# Minibinder mutants against a Hyphomicrobiales two-component system response regulator

Target sequence: MKIFMVVDDSPVIRKVLKRILEDMDIVVVEASDITQARQMCAQSMPDGILVDWDLPGDDSIEFISWLSPKMKDHGGKILYCTSELLVVEMTKAKRAGADGFLLKPFDRQIIERKMLEFGILETALNAA

Starting binder, the first template: SIEAELRRLLRIRQRLVDQVFDLMSENPEFFARLDAAGLDHPAVAKTPHERRVYRRYRALKSAFDAVVAEMDRLRALQ

Predicted structure:
Amino acid sequence: MKIFMVVDDSPVIRKVLKRILEDMDIVVVEASDITQARQMCAQSMPDGILVDWDLPGDDSIEFISWLSPKMKDHGGKILYCTSELLVVEMTKAKRAGADGFLLKPFDRQIIERKMLEFGILETALNAA
Amino acid sequence: SIEAELRRLLRIRQRLVDQVFDLMSENPEFFARLDAAGLDHPAVAKTPHERRVYRRYRALKSAFDAVVAEMDRLRALQ
């Protein structure tokens, strides 16, 4: 059973991601800000985490930098999420330790592909 | 339909972003220098390999911009 954390201040985005991921039998935990996310990660590391670029009052890149070594030790993956293609933001996120990048808007097929790439979902051959 | 085409373009857009991310992962020092110079700076590419990487990056960026432009055109028809 894999656990995926969604860090986004939008209740709509969190609800959409939760619905998509739970349909894939992934346990979803939610945080609306970095303070909550940091506290939750200190208690239990997820297998994957989505970190939105635009979180109020907090620096998402700094949070990823703090999280990355801990996630690597856990074997988890970090997905950085933006609303626009920003190569500058991609460079910052990669340097901070992000393992992948997601652009809004997205659909189920996009999320499924990311979960397969992260090893959170397995192919039917692996599940047999 | 326009909705189906928009979903197809959305997936292509994400695949282009993923290819840029992969290129950066394979060439971290080059992209660090390119980012510092402002990203549209061909003189940053000093070796034949780096020039190939820069051309690939520019091609991906151009394709991304074309996909976004087509998505914008289709949205305006709705």
């Amino acid at each position: 059973m894999k656990i995926f954390m969604v860090v986004d201040d939008s209740p709509v985005i969190r609800k959409v991601l939760k619905r998509i991921l739970e349909d894939m039998d992934i346990v979803v935990v939610e945080a609306s800000d970095i303070t909550q996310a940091r506290q939750m990660c200190a208690q239990s590391m997820p297998d994957g985490i989505l970190v939105d670029w635009d979180l109020p009052g907090d620096d998402s890149i700094e949070f990823i930098s703090w999280l990355s070594p801990k996630m690597k030790d856990h074997g988890g993956k970090i997905l950085y999420c933006t609303s626009e293609l920003l190569v500058v933001e991609m460079t910052k996120a990669k340097r901070a330790g992000a393992d992948g990048f997601l652009l809004k808007p997205f659909d189920r097929q996009i999320i499924e592909r990311k979960m397969l790439e992260f090893g959170i979902l397995e192919t039917a051959l692996n599940a047999a | 339909s326009i909705e189906a085409e928009l979903r197809r373009l959305l997936r292509i857009r994400q695949r282009l972003v993923d290819q840029v991310f992969d290129l950066m992962s394979e060439n971290p020092e080059f992209f660090a220098r390119l980012d510092a110079a402002g990203l549209d700076h061909p003189a940053v590419a000093k070796t034949p390999h780096e020039r190939r990487v820069y051309r690939r990056y520019r091609a991906l960026k151009s394709a991304f911009d074309a996909v976004v432009a087509e998505m914008d055109r289709l949205r305006a028809l709705q």

None of these binders has been made or assayed, and all structures and binding effects are computed predictions.

## Pro28Leu

With Pro28Leu, predicted affinity rises. The proline, in binder helix 2, has no stable contact with the target, whereas leucine lies against the target's Thr91, Lys94 and Arg95. Lysine and arginine carry their charges on long hydrocarbon stems, and leucine probably helps by covering that nonpolar surface. This mutant becomes the template.

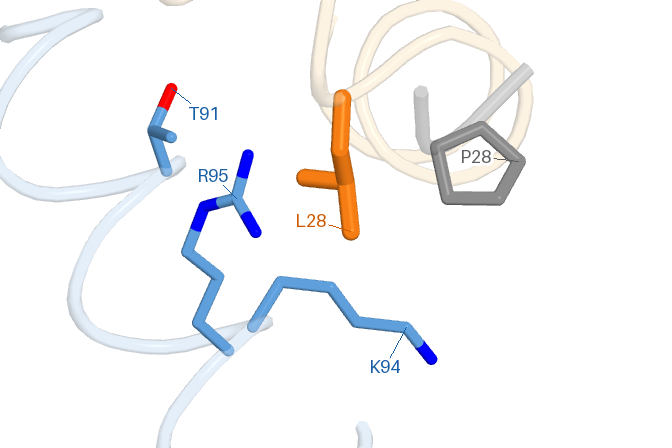
Pro28Leu beside target Thr91, Lys94 and Arg95, with the old side chain gray, the new one orange and the target's residues blue. These views use one predicted model apiece and draw its polar contacts as dashes; the text goes by what most predictions agree on, which may be fewer bonds.

## Arg13Ile

Arg13Ile is predicted to be severely damaging. From binder helix 1, the arginine rests on target Leu103 and hydrogen bonds to the backbone of target Lys104 and Pro105. The isoleucine side chain cannot form those bonds and only grazes Leu103. These losses may contribute in this template, despite a new contact between binder Val17 and target Leu85. Arginine stays.

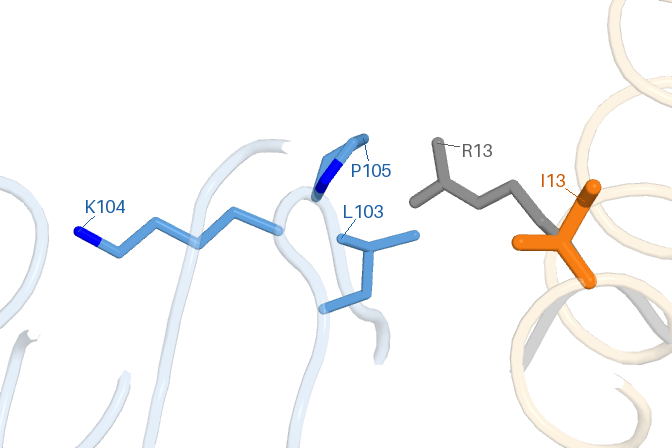
Arg13Ile with target Leu103, Lys104 and Pro105.

## Leu10Ala + Leu39Glu

Predicted affinity falls for Leu10Ala + Leu39Glu. Binder Leu10, in helix 1, covers target Pro105, Phe106 and Ile110, a patch that alanine hardly reaches. Binder Leu39, in a loop, leans on target Val87, and glutamate all but gives up that contact. A carboxylate is a poor partner for valine, but this mutant alone cannot apportion the loss. Neither mutation is kept.

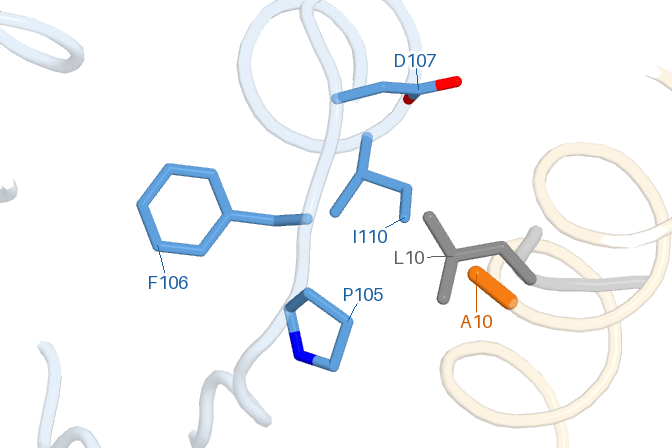
Leu10Ala with target Pro105, Phe106, Asp107 and Ile110.

## Val17Leu + Asp35Lys

Combining Val17Leu + Asp35Lys decreases predicted affinity. In binder helix 1, Leu17 keeps valine's contacts with target Phe101 and Leu103 and adds Leu85 and Met90. In helix 2, Lys35 touches target Val88 as the aspartate does. Meanwhile, binder Leu10 loses target Phe106 and Ile110. The larger leucine may shift helix 1, or the reversed charge may be unwelcome near a basic target helix. The template is unchanged.

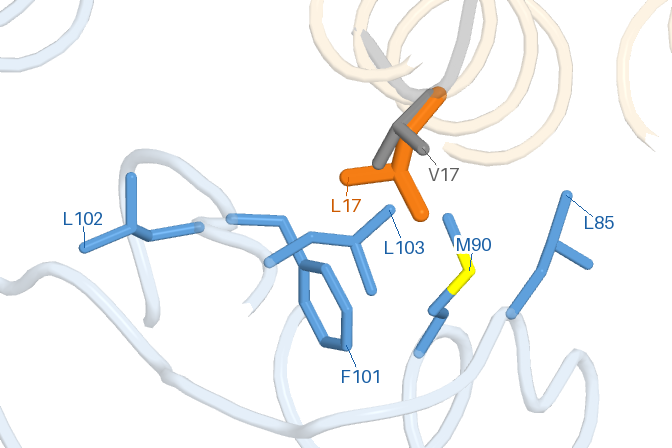
Val17Leu among target Leu85, Met90, Phe101, Leu102 and Leu103.

## Met24Ile + His41Asn

Met24Ile + His41Asn is predicted to be advantageous. In binder helix 1, Ile24 retains methionine's contacts with target Met90 and Thr91 but lets go of Lys94. Elsewhere, binder Phe21 gains target Ala98, and binder Phe31 gains target Val87. Neither residue at loop position 41 engages the target steadily. The compact, less flexible isoleucine may let its neighbors settle closer, although an indirect effect of asparagine cannot be excluded. Both mutations enter the template.

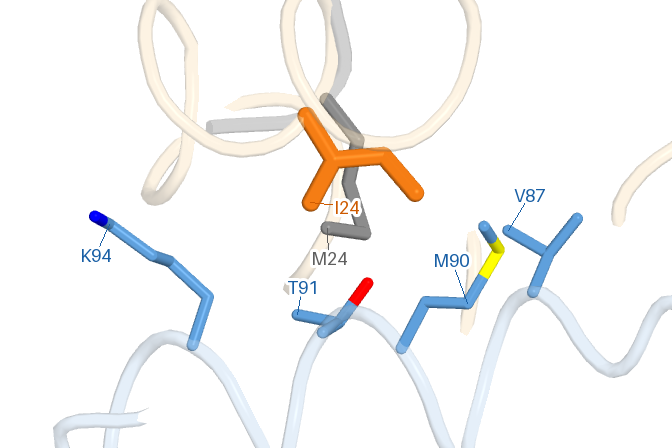
Met24Ile with target Val87, Met90, Thr91 and Lys94.

## Ala32Glu

Predicted affinity increases with Ala32Glu. The alanine, in binder helix 2, only brushes target Thr91 and Arg95, while glutamate is long enough to form a salt bridge with Arg95. Binder Asp35 also picks up target Thr91, and binder Phe31 loses target Val87. The new charge pair is the likeliest source of the gain, and Glu32 is carried forward.

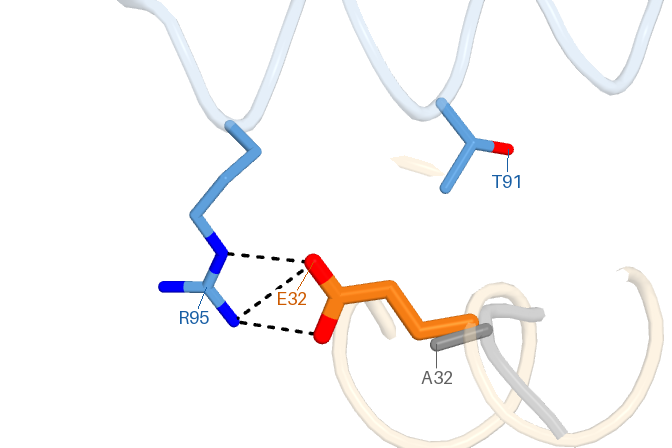
Ala32Glu beside target Thr91 and Arg95.

## Ser25Tyr + Asp35Gln

For Ser25Tyr + Asp35Gln, predicted affinity decreases. Tyrosine in binder helix 1 meets target Lys94 just as serine does. Glutamine preserves aspartate's contacts with target Val88 and Thr91, including the hydrogen bond to Thr91. Binder Leu28 gains that threonine too, but binder Phe21 loses target Asp99 and binder Lys61 loses target Leu85. The direct contacts do not explain the result; added bulk or the missing negative charge might. The pair is dropped.

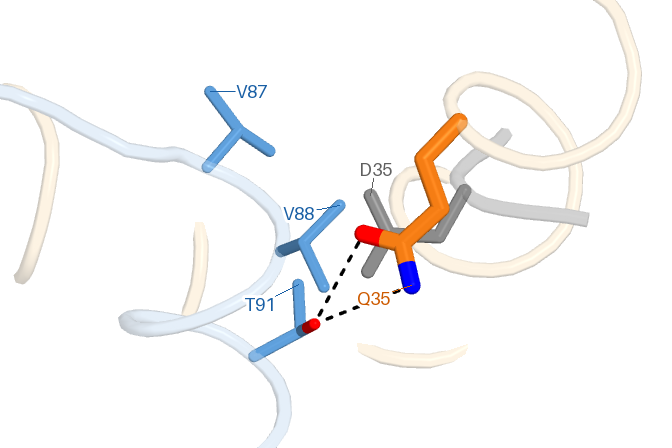
Asp35Gln with target Val87, Val88 and Thr91.

## Val17Ile

Val17Ile is predicted to be tolerated, without a clear gain. Isoleucine keeps valine's branching near the backbone and its contacts with target Phe101 and Leu103, and extends to target Leu85. Binder Phe31 regains target Val87. The site appears to have room for one more carbon in this shape, but the template keeps valine.

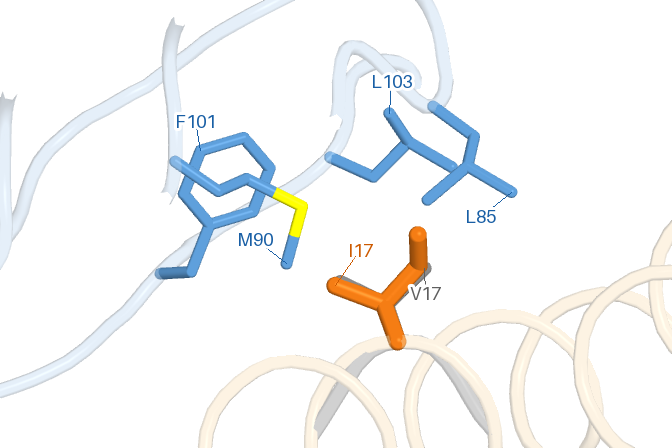
Val17Ile among target Leu85, Met90, Phe101 and Leu103.

## Val17Trp + Asp35Trp

Predicted affinity falls sharply with Val17Trp + Asp35Trp. Binder Trp17 spreads beyond target Phe101 and Leu103 to Glu84, Leu85 and Met90. Binder Trp35 adds target Lys92 but forfeits the hydrogen bond to target Thr91. Two large, rigid rings may crowd the interface, and the lost acid may add to the cost. Touching more of the target does not guarantee a better fit. Both mutations are discarded.

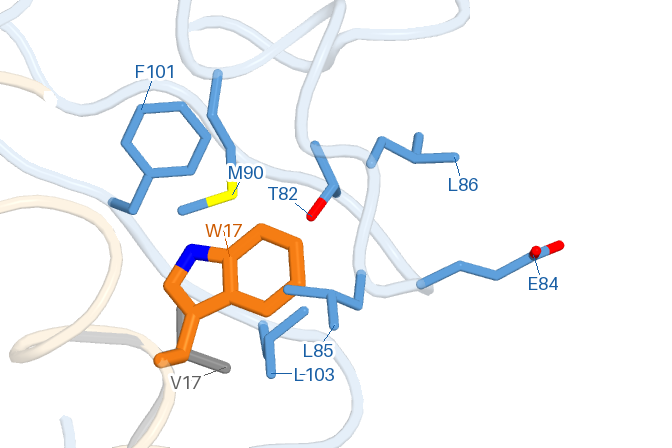
Val17Trp with target residues including Glu84, Leu85, Met90, Phe101 and Leu103.

## Leu10Ala

On its own, Leu10Ala leaves predicted affinity about level. Alanine again loses target Phe106 and only skims Pro105 and Ile110, so leucine's coverage of this patch seems dispensable. That points to Leu39Glu as the likelier cause of the earlier paired loss, although the template has changed in between. Leucine is retained.

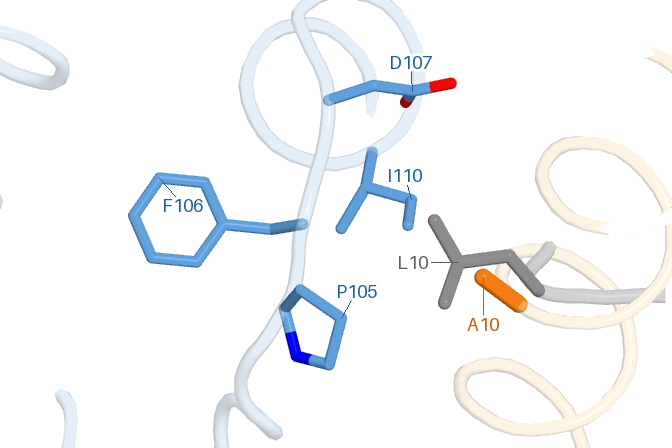
Leu10Ala beside target Pro105, Phe106, Asp107 and Ile110.

## Phe31Leu + Glu32Tyr

The helix 2 pair Phe31Leu + Glu32Tyr is predicted to be damaging. Binder Leu31 loses phenylalanine's light touch on target Val87 and Thr91. Binder Tyr32 lies against target Thr91 and Arg95 but, being uncharged, cannot replace the salt bridge. Binder Asp35 also loses its contact and hydrogen bond with Thr91, and binder Lys61 leaves target Leu85. The lost polar interactions are a plausible cause, though the two mutations are not separated. The template stands.

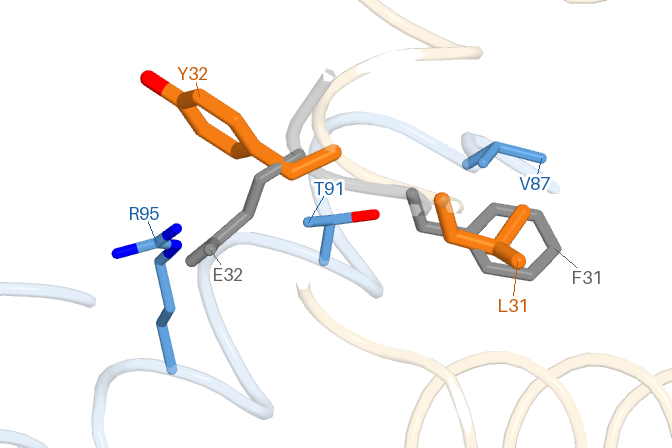
Phe31Leu + Glu32Tyr with target Val87, Thr91 and Arg95.

## Leu10Val

Predicted affinity holds steady with Leu10Val. The shorter valine makes only glancing contact with target Pro105, Phe106 and Ile110. As with alanine, loosening this part of the interface has little apparent cost, which suggests that binder position 10 is not a main anchor. The mutation is not adopted.

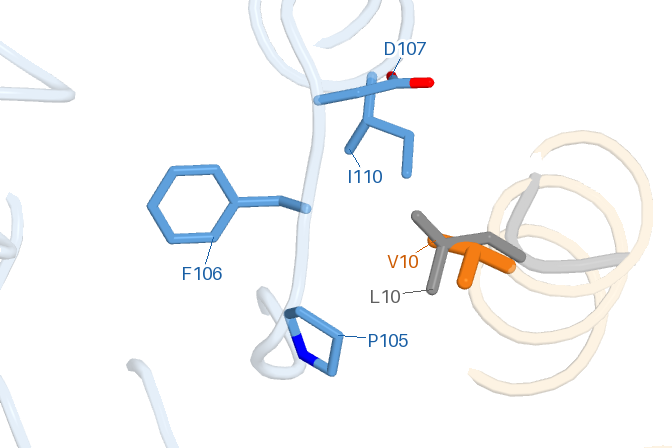
Leu10Val with target Pro105, Phe106, Asp107 and Ile110.

## Phe21Leu + Asp35Val

Phe21Leu + Asp35Val is predicted to be tolerated. In binder helix 1, Leu21 still reaches target Met90, Lys94, Gly100 and Phe101, giving up Ala98 and Asp99. Binder Val35 stays against target Val88 and Thr91 without the hydrogen bond, and binder Phe31 gains target Val87. Unless the mutations offset each other, neither the aromatic ring at 21 nor the acid at 35 is essential. The template keeps Phe21 and Asp35.

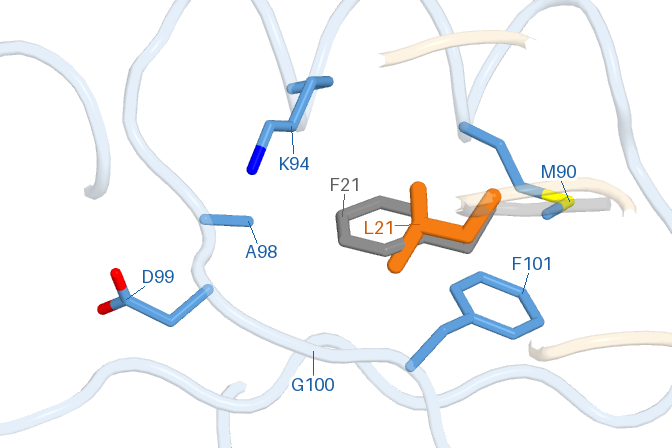
Phe21Leu among target Met90, Lys94, Ala98, Asp99, Gly100 and Phe101.

## Arg15Glu + Phe64Trp

Arg15Glu + Phe64Trp makes little difference to predicted affinity. In binder helix 1, Arg15 sits against the similarly charged target Arg113. Glutamate should relieve that repulsion, but it scarcely reaches Arg113 and forms no salt bridge. In helix 3, Trp64 keeps target Leu85 and Leu103 and adds Glu84. Binder Val20 and Phe31 gain contacts while binder Leu10 loses some, so small effects may cancel. Neither mutation is carried forward.

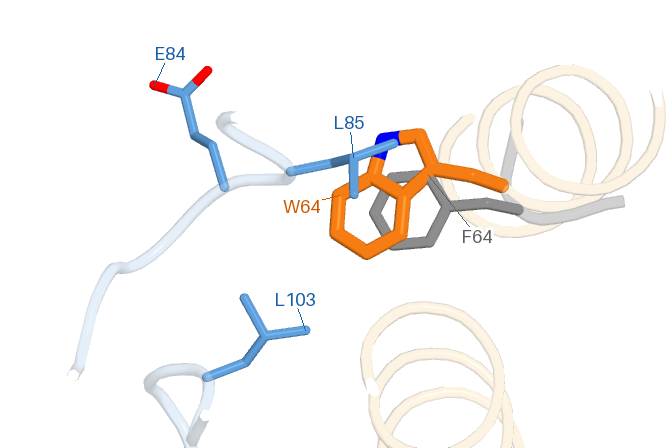
Phe64Trp beside target Glu84, Leu85 and Leu103.

## Arg13Met

With Arg13Met, predicted affinity is essentially unchanged. Methionine preserves the contact with target Leu103, much like the stem of arginine, but loses the hydrogen bonds to the target backbone. Binder Val20, Phe31 and Leu39 gain target Leu85, Val87 and Val88, respectively, while binder Lys61 loses Leu85. The hydrogen bonds appear dispensable here, or are offset by the new packing. The template retains arginine.

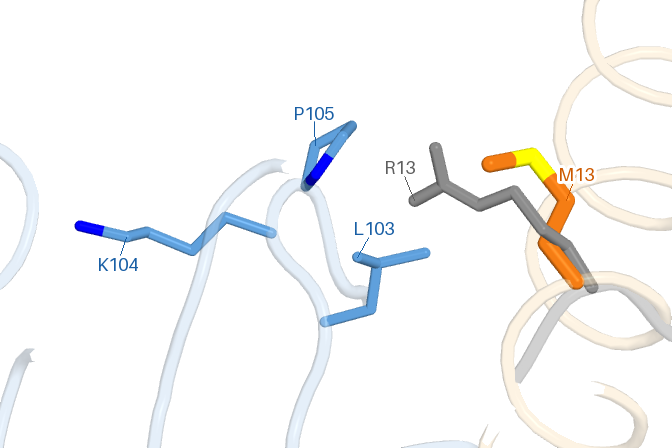
Arg13Met with target Leu103, Lys104 and Pro105.

## Ile24Trp + Phe64Trp

Predicted affinity decreases steeply for Ile24Trp + Phe64Trp. Binder Trp24 contacts target Val87, Met90 and Thr91 and even hydrogen bonds to Thr91, while Trp64 again adds target Glu84. However, binder Phe21 loses target Met90, and binder Leu10 loses target Phe106 and Ile110. Because Phe64Trp and the same Leu10 losses are tolerated alongside Arg15Glu, suspicion falls on Trp24, which may wedge Phe21 away from Met90. The mutant is set aside.

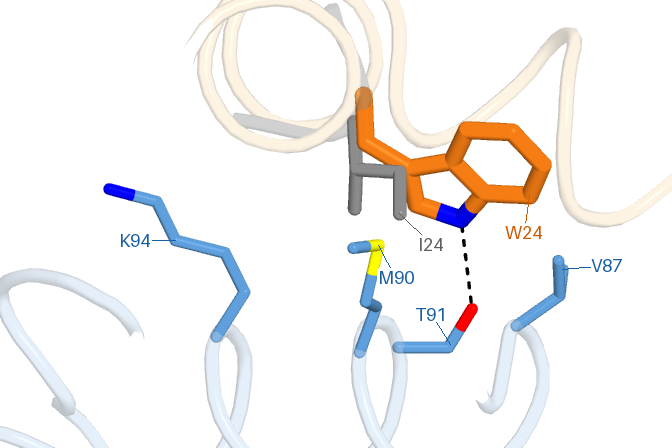
Ile24Trp with target Val87, Met90, Thr91 and Lys94.

## Ala59Ser

Ala59Ser is predicted to be neutral. Neither side chain at this position in binder helix 3 makes lasting contact with the target, so the added hydroxyl presumably has no partner across the interface. Alanine remains in the template.

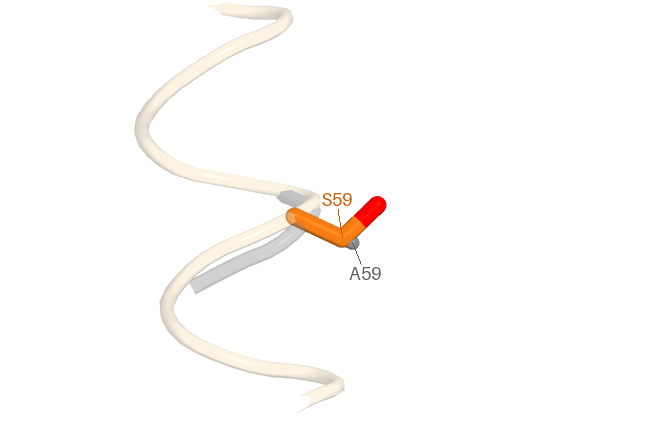
Ala59Ser, with no target residue near enough to be drawn.

## Arg11Gln

Predicted affinity stays about the same with Arg11Gln. In binder helix 1, the arginine forms a salt bridge with target Asp107 and a hydrogen bond with target Gln109. Glutamine instead hydrogen bonds to target Asp107 and Arg113, while still resting on Gln109 and Ile110. One polar network seems to substitute for the other, and the template is left as it is.

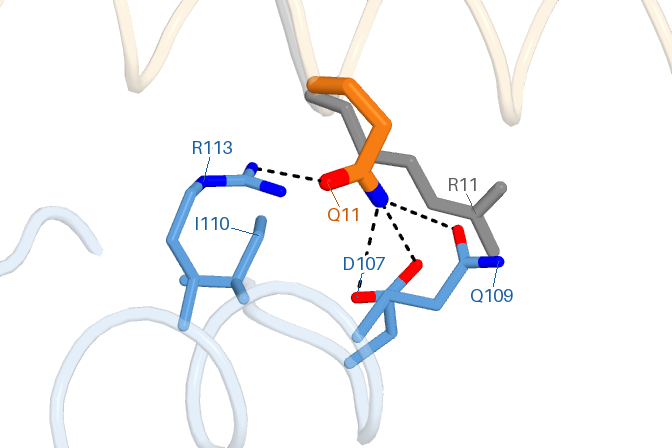
Arg11Gln among target Asp107, Gln109, Ile110 and Arg113.

## Arg13Ile on the current template

This time, Arg13Ile is predicted to be tolerated. Isoleucine again loses the backbone hydrogen bonds and hardly meets target Leu103, while binder Phe31 gains target Val87. The local losses match those of the earlier, severely damaging prediction, so they do not explain the difference. The template now includes Ile24, Glu32 and Asn41, which may make it less dependent on Arg13. The mutation is not kept.

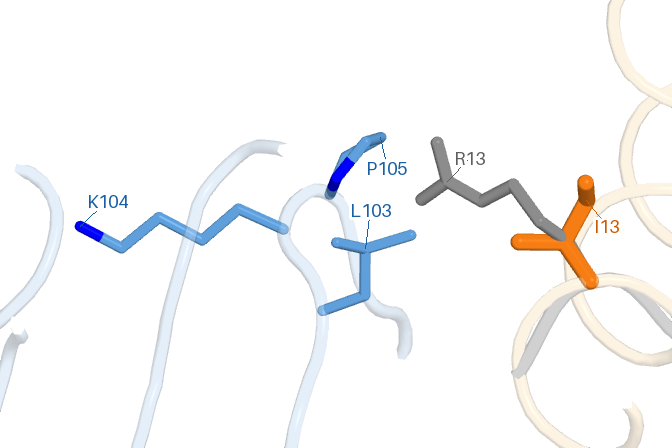
Arg13Ile beside target Leu103, Lys104 and Pro105.

## Pro28Leu + Met24Ile + His41Asn + Ala32Glu

The best design of the series carries these four mutations. Its predicted affinity is far above that of the starting binder, and its interface is modelled with confidence.

Final binder sequence: SIEAELRRLLRIRQRLVDQVFDLISENLEFFERLDAAGLDNPAVAKTPHERRVYRRYRALKSAFDAVVAEMDRLRALQ

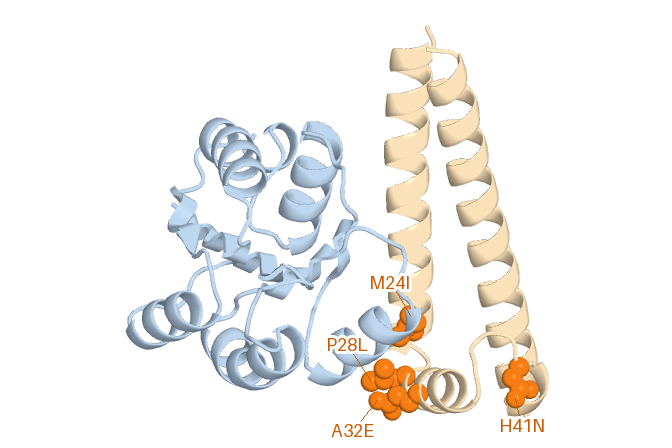
The whole final complex, with the target pale blue, the binder pale orange and the side chains that differ from the start as orange spheres.

## What the target wants from a binder

The predictions favor a hydrophobic center of moderate bulk on binder helix 1, where positions 17, 20, 21 and 24 cover target Met90, Phe101 and Leu103. Valine or isoleucine suits 17, phenylalanine or apparently leucine suits 21, and the best design has isoleucine at 24. Nearby, binder Gln14 hydrogen bonds to the backbone of target Phe101 and Leu103, and binder Asp18 pairs with target Lys114, though neither is tested by mutation.

The clearest predicted gains come from helix 2, with leucine at 28 against target Lys94 and Arg95, and glutamate at 32 opposite Arg95. Binder Leu39 and Tyr57 cover target Val87, and an aromatic residue at 64 covers target Leu85 and Leu103. Binder positions 10, 11 and 59 accept the substitutions tried. Arginine is the safer choice at 13, where tolerance depends on the template.

The predictions disfavor mutants with tryptophan at 17 or 24, glutamate at 39, or tyrosine in place of Glu32, although each of these comes from a paired mutation. The same caution applies at 35, where lysine, glutamine and tryptophan all appear in mutants of lower predicted affinity while the small valine is tolerated. Overall, they favor matching size and charge to each site over enlarging side chains to touch more of the target.